A binder for this site had to cover a greasy helical surface, rich in methionine and leucine, while accommodating the charged side chains and loop along its edges. The target was an archaeal transcription regulator PadR N-terminal domain-containing protein, possibly a single domain of it.

Target sequence: MDKKEFSTKYMSKEMRRMIFKLMLLSEIKEKKRYPYELIELMATQKAAFIGSKKDEIKNDIYNIIRGLEKSGYVKIVSSNGRKQDKKYYKITPQGRAALLKSKKLMLSYMKELVRLVK

The starting design was a three-helix minibinder of 91 residues: DLYEKLSKKNRKLVKKILRKMYNLLVKVFNNFDDDDEDEIMEAVMEVEEEIVEDLENLDEEDREKVIEVLREMLEELKKKLMKVLDIDDDD

Here is the predicted structure of the unmutated complex.
Amino acid sequence: MDKKEFSTKYMSKEMRRMIFKLMLLSEIKEKKRYPYELIELMATQKAAFIGSKKDEIKNDIYNIIRGLEKSGYVKIVSSNGRKQDKKYYKITPQGRAALLKSKKLMLSYMKELVRLVK
Amino acid sequence: DLYEKLSKKNRKLVKKILRKMYNLLVKVFNNFDDDDEDEIMEAVMEVEEEIVEDLENLDEEDREKVIEVLREMLEELKKKLMKVLDIDDDD
């Protein structure tokens, strides 16, 4: 069992981590993106929301993108055979469905908790 | 159910905290496309401070019970979300 104190930081951290993954997928939905572009977007525009430093965001983003690709939610769409060229990722139909379903799930679950917990 | 075993006072606090989290989530999702980073950040910080204050007003025993209930509820949401997204969660 994790001995770390369950504080409001932990609870807010878990919520923000779930939302962060959805934000990342939403950015790729808007247009194809390469990983460093996503790091800059999240570090400059969303850093305060996630409460993380740029280096921590970088590692998280690479890991999340790799997981999204393995799950079929994004795919690589640009490669010219040179290793230094940027690898762009584009959202797939499955990724769009997962994004919509995840937003609905979070909102409906939280709404029902507030309503039904007595 | 851990929630049902809480005192009336502590159940009311859990509900208050969940409502704050829900309202924040609605605000964040409504502003995904707005690029109003400062407004979202202020809302997140305000809600976090309110939740910390609410929990710190409890004695240690009640705080631990309330936190455990909230953790269980959020872990269940996390499990449901991972089924949809199928993504490993690295710390």

Structures and outcomes alike came from computation, not from an assay. Each mutant was made from and compared with the incumbent, the best design up to that point. All mutations were in the binder.

Mutant 1 combined L18I and Y22W in helix 1 with E76Y in helix 3. Leu18 had touched target Leu113, Tyr22 had covered target Leu107, Met110 and Lys111, and Glu76 had rested on target Tyr109. It was predicted to bind worse. No reliable pose emerged, so contacts could not explain why.

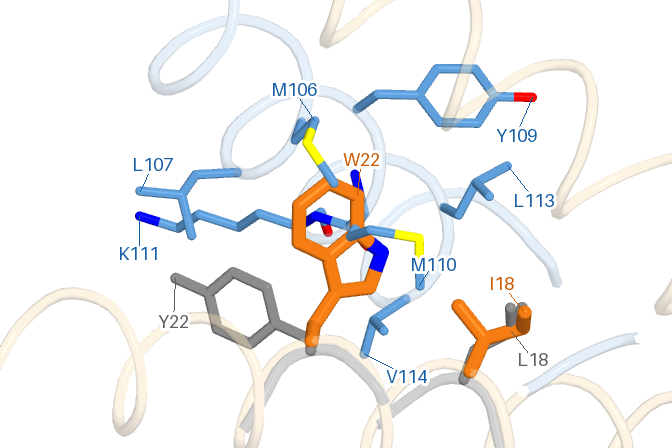
Y22W and L18I on the earlier pose near target Leu107, Met110 and Leu113, with old side chains gray, new ones orange and target residues blue. Here and below, any dashes link polar atoms that lie close in one sampled model; the description keeps to bonds found in a majority of the models.

Mutant 2 carried E37L in helix 2 with I67K and L85A in helix 3. Glu37 had grazed target Gln45 and Lys46, Ile67 had met target Ser7, and Leu85 had sat against target Tyr73, Ala98 and Ser102. The predicted effect was negative. The pose was uncertain, though shortening Leu85 may have cost packing.

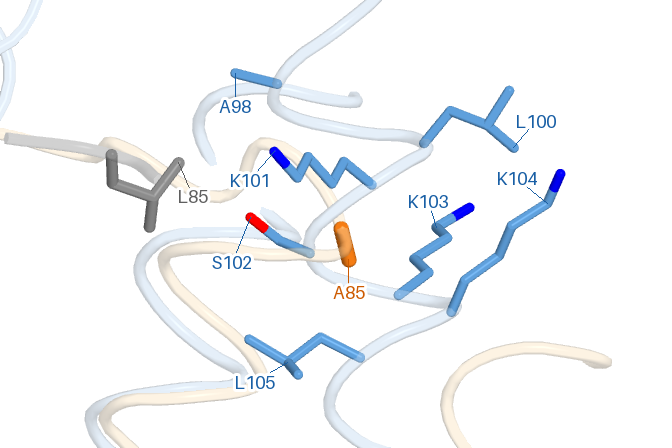
L85A on the earlier pose, near target Ala98 and Ser102.

Mutant 3 made E37L alone, replacing the glutamate that skirted target Gln45 and Lys46. It was predicted to bind better and became the incumbent. Leu37 lay against target Met23, Met42 and Lys46, a patch whose methionines probably suited hydrocarbon better than carboxylate. This pointed to I67K, L85A or both as the trouble in mutant 2.

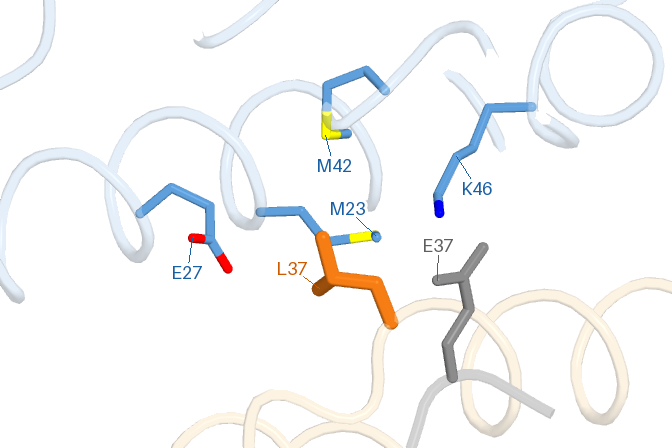
E37L near target Met23, Met42 and Lys46, with the old binder laid onto the new pose.

Mutant 4 changed each helix in turn with F32S, M41R and L81V. Phe32 had contacted target Leu22, Met23, Ser26 and Lys103; Met41, target Met23, Lys46 and Phe49; and Leu81, target Met18, Ser102, Leu105 and Met106. The set was predicted to be deleterious. Ser32 had no consistent partner, Arg41 met target Ala48 instead, and Val81 kept only Met18 and Met106. Any of these packing losses could have contributed.

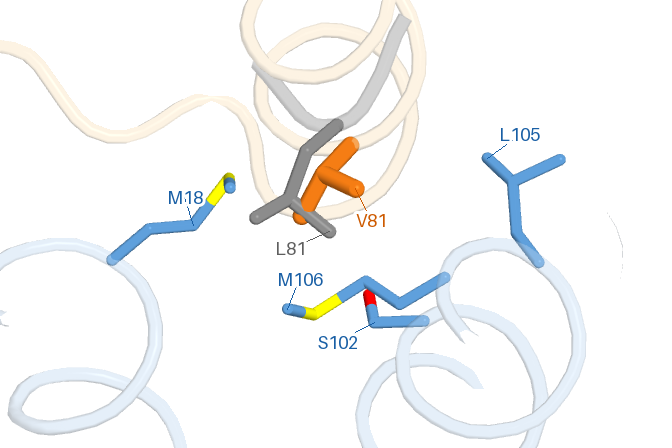
L81V with target Met18, Ser102, Leu105 and Met106.

Mutant 5 comprised Y3F, F32S and K80A. Besides the ring on target Leu22 and Met23, this replaced loop residue Tyr3, on target Val117, and helix 3 residue Lys80, on target Leu105 and Tyr109. It was predicted to bind worse. Phe3 kept Val117, but Ser32 was disengaged and Ala80 lost Tyr109, making the two truncations the likelier causes.

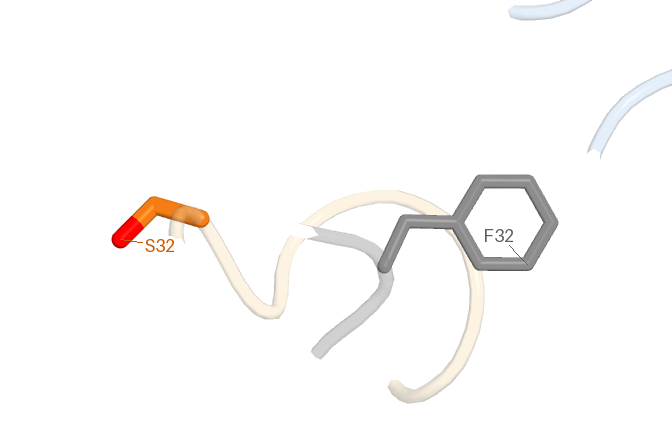
F32S with the old binder laid onto the new pose and no target residue near enough to draw.

In mutant 6, L18M and R19I in helix 1 accompanied R71F in helix 3. Leu18 had touched target Leu113 and Val117, Arg19 had touched target Val114, and Arg71 had lacked a regular partner. The predicted effect was negative. On the target, Met110 replaced Val117 as a partner of binder Met18, while binder Ile19 kept Val114 and binder Phe71 reached Met11. These contacts offered no clear explanation.

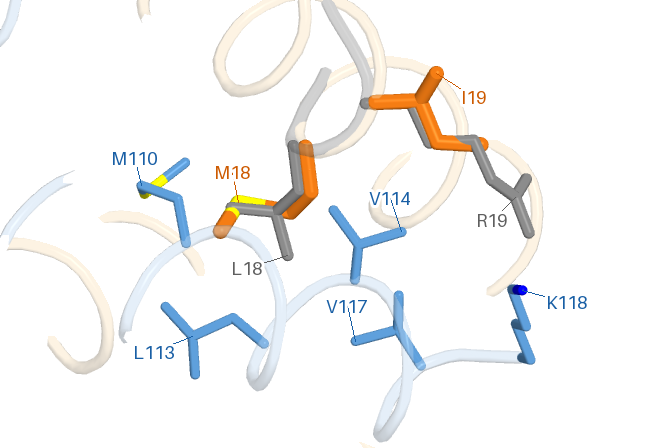
L18M and R19I near target Met110, Leu113, Val114 and Val117.

Mutant 7 paired V26A with D38V. Val26 in helix 1 had brushed target Leu107, and Asp38 in helix 2 had formed a salt bridge with target Lys46. The pair was predicted to be deleterious. Ala26 still brushed Leu107, whereas Val38 only grazed target Gln45 and Lys46, so the missing charge pair was a plausible cause.

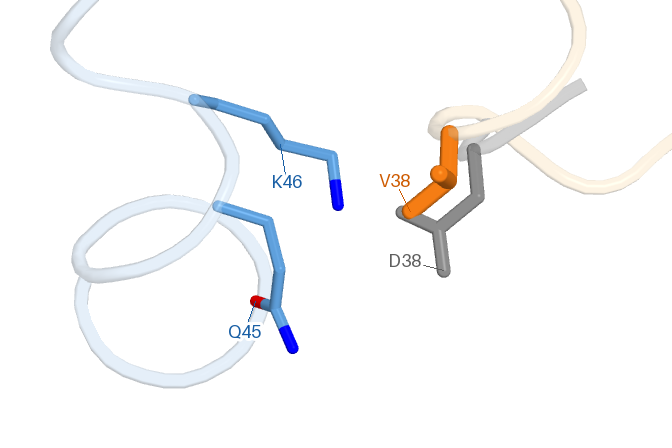
D38V beside target Gln45 and Lys46.

Mutant 8 isolated K80V, at the lysine lying across target Leu105 and Tyr109. It was predicted to bind far worse, and could not be placed reliably. A short, β-branched valine may have lacked lysine's reach or weakened helix 3.

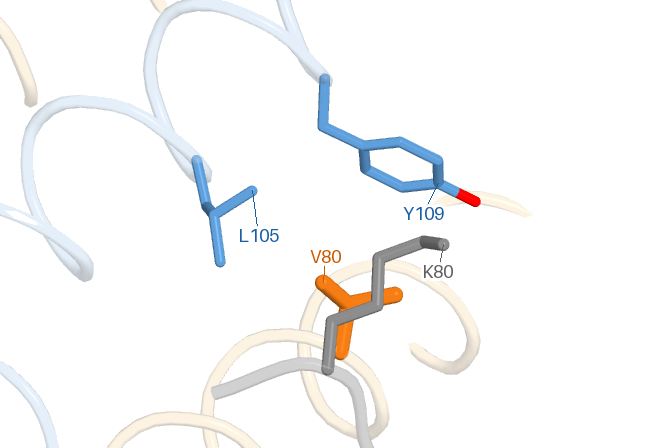
K80V with target Leu105 and Tyr109.

Mutant 9 introduced V52D in helix 2, I67E in helix 3 and I87P in the tail. Val52 and Ile67 had both touched target Thr8, and Ile87 had touched target Gly67 and Leu68. The predicted effect was positive, and all three mutations were carried forward. The pose shifted: Asp52 hydrogen-bonded to target Tyr10, binder Ile51 settled against that residue, and binder Leu77 and Leu81 reached target Met15. Glu67 and Pro87 made only glancing contacts. The new seating may have helped, but no single mutation could be credited.

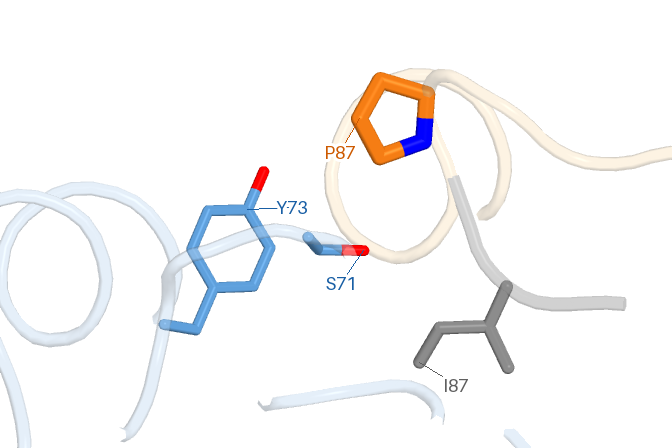
I87P near target Ser71 and Tyr73, with the old binder laid onto the new pose.

Mutant 10 combined L37E and D52I. Leu37 had lain against target Met23, Glu27, Met42 and Lys46, while Asp52 had bonded to target Tyr10. The combination was predicted to be strongly deleterious. Glu37 gained a salt bridge with Lys46 but sat near the like charge of Glu27, and Ile52 lost the hydrogen bond. Repulsion, the missing bond or both probably outweighed the bridge.

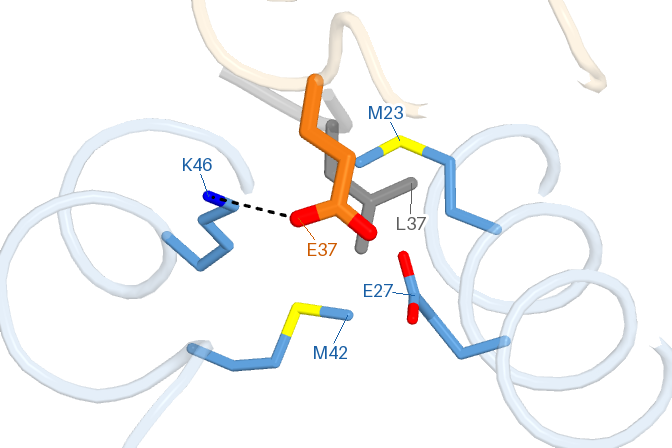
L37E among target Met23, Glu27, Met42 and Lys46.

Mutant 11 carried M41R and V84A. Met41 had contacted target Met23, Lys46 and Phe49; Val84, late in helix 3, had touched target Ala98 and Lys101, with a backbone hydrogen bond to target Tyr73. It was predicted to bind worse. Arg41 found no lasting partner, Ala84 merely skimmed target Leu105, and binder Leu37 and Asp38 lost contacts too. Arginine near target Lys46 may have unsettled helix 2, though V84A could have shared the blame.

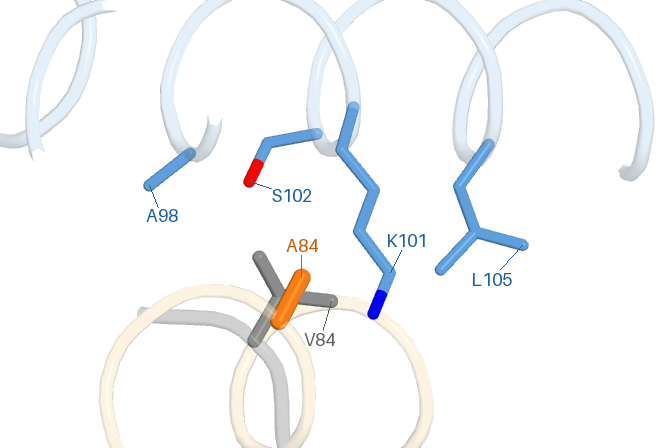
V84A near target Ala98, Lys101 and Leu105.

Mutant 12 made R63L and L85F in helix 3. Arg63 had made no persistent contact, and Leu85 had nestled against target Met18, Lys21 and Leu22. The predicted effect was strongly negative. Leu63 stayed unengaged, while Phe85 left Met18 and reached target Leu68, Ser71, Tyr73 and Ser102. Binder Leu81 lost target Met15, so the larger ring may have displaced the helix despite its broader contacts.

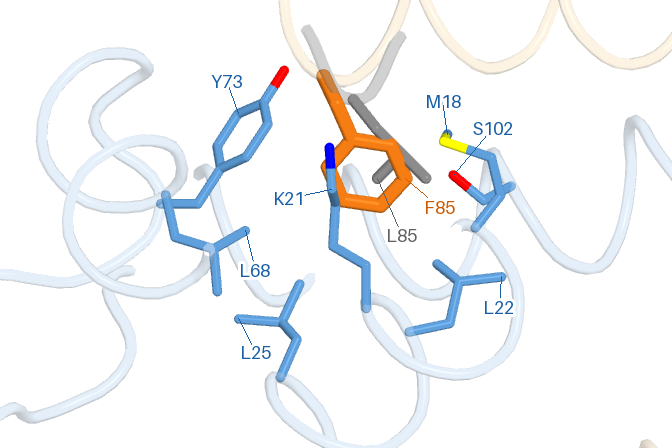
L85F among target Met18, Lys21, Leu22, Leu68 and Tyr73.

Mutant 13 paired L25I in helix 1 with L70I in helix 3. Leu25 had touched target Met106 and Met110, and Leu70 target Tyr10. The pair was predicted to be neutral, and the incumbent stayed. Both isoleucines kept those partners and Ile25 added target Leu107, suggesting that either isomer fitted.

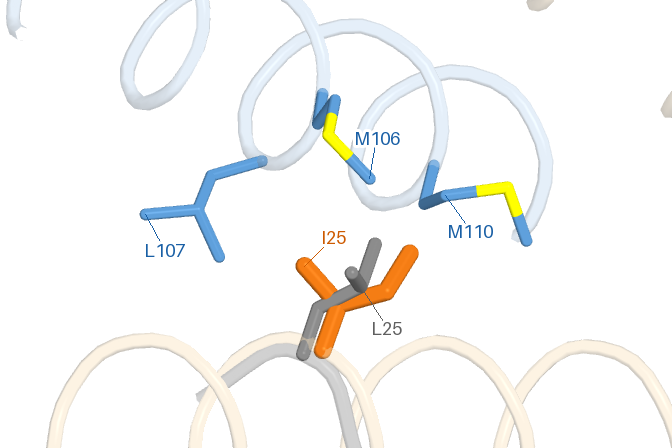
L25I with target Met106, Leu107 and Met110.

Mutant 14 combined D52M and L74K. Asp52 had hydrogen-bonded to target Tyr10, and Leu74 in helix 3 had covered target Tyr10 and Met11. It was predicted to bind much worse. Met52 moved to target Lys9, and Lys74 formed a salt bridge with target Glu14. Both thus abandoned Tyr10, and the new bridge apparently could not offset this and the contacts lost at binder Leu37 and Asp38.

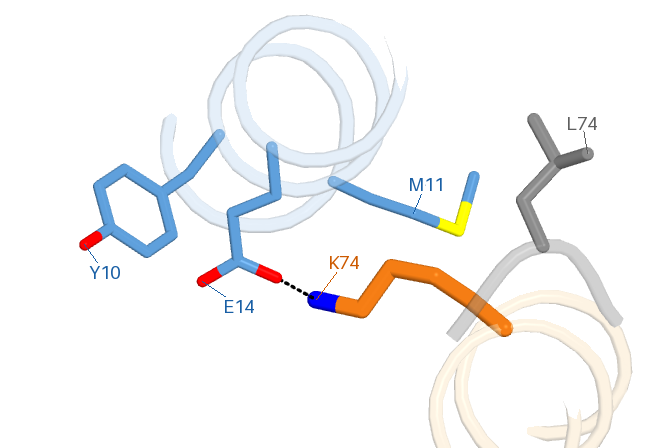
L74K near target Tyr10, Met11 and Glu14.

Mutant 15 introduced K15Y in helix 1 and L77Y in helix 3. Lys15 had touched target Val117, and Leu77 target Met15, Met106, Tyr109 and Met110. The pair was predicted to be beneficial and joined the incumbent. Tyr15 spread over target Val114, Val117 and Lys118, while Tyr77 added target Leu113 and hydrogen-bonded to the backbone of Met106. Wider aromatic coverage and a satisfied hydroxyl probably helped, although neither mutation was tested alone.

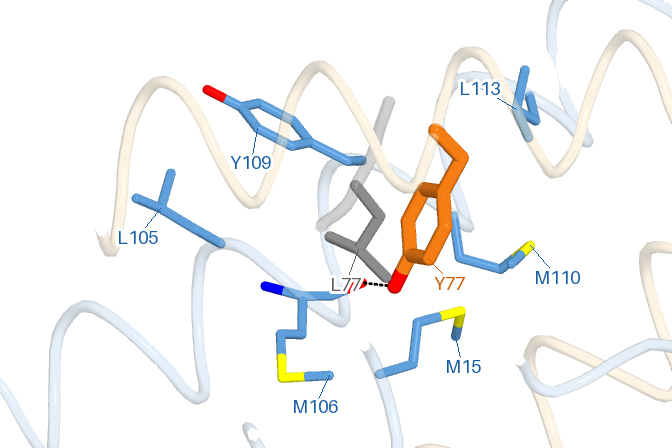
L77Y among target Met15, Met106, Tyr109, Met110 and Leu113.

Mutant 16 comprised F32S, L81V and D86E. Phe32 had contacted target Leu22, Met23, Ser26 and Lys103, Leu81 had touched target Met106 and Tyr109, and Asp86 in the tail had paired with target Lys21. The predicted effect was negative. Glu86 kept the salt bridge and Val81 retained its partners, but Ser32 again lost contact, making removal of the ring the likeliest cause.

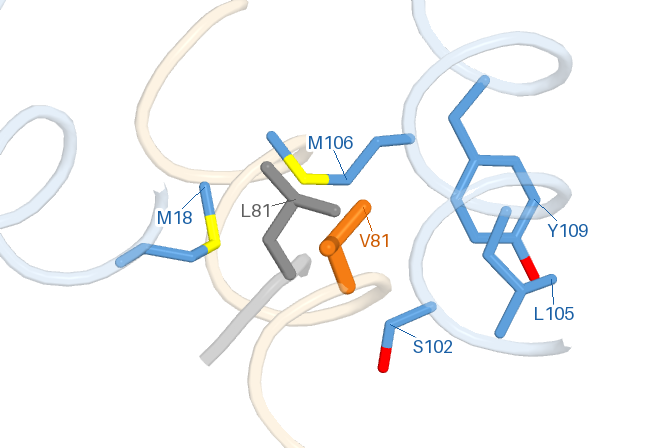
L81V near target Met18, Met106 and Tyr109.

The best design was mutant 15, carrying K15Y, E37L, V52D, I67E, L77Y and I87P. It had a confidently modelled interface and was predicted to bind far better than the start.

Final sequence: DLYEKLSKKNRKLVYKILRKMYNLLVKVFNNFDDDDLDEIMEAVMEVEEEIDEDLENLDEEDREKVEEVLREMLEEYKKKLMKVLDPDDDD

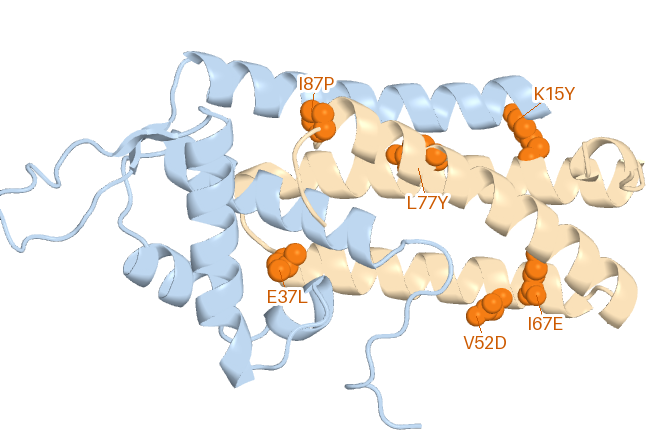
The whole final complex, with the target pale blue, the binder pale orange and side chains changed from the start as orange spheres.

Overall, the predictions favored large hydrophobic and aromatic side chains against the target's helices: binder Tyr15, Leu18, Tyr22, Phe29 and Phe32 in helix 1, Leu37 and Met41 in helix 2, and Tyr77, Leu81 and Leu85 in helix 3. Only the gain from Leu37 was isolated. Around target Tyr10, they favored a binder with nonpolar Ile51 and Leu74, Glu48 bonding to the loop backbone, and aspartate at 52, although its hydrogen bond was absent from the final model. The favored designs also kept the long Lys80 over target Tyr109 and Asp38 in helix 2. The predictions argued against valine at binder position 80 and, on evidence from combined mutations, against serine at 32, positive charge at 41 or 74, and a much smaller or larger residue at 85. Glutamate at 37 was likewise disfavored, even when it formed a salt bridge.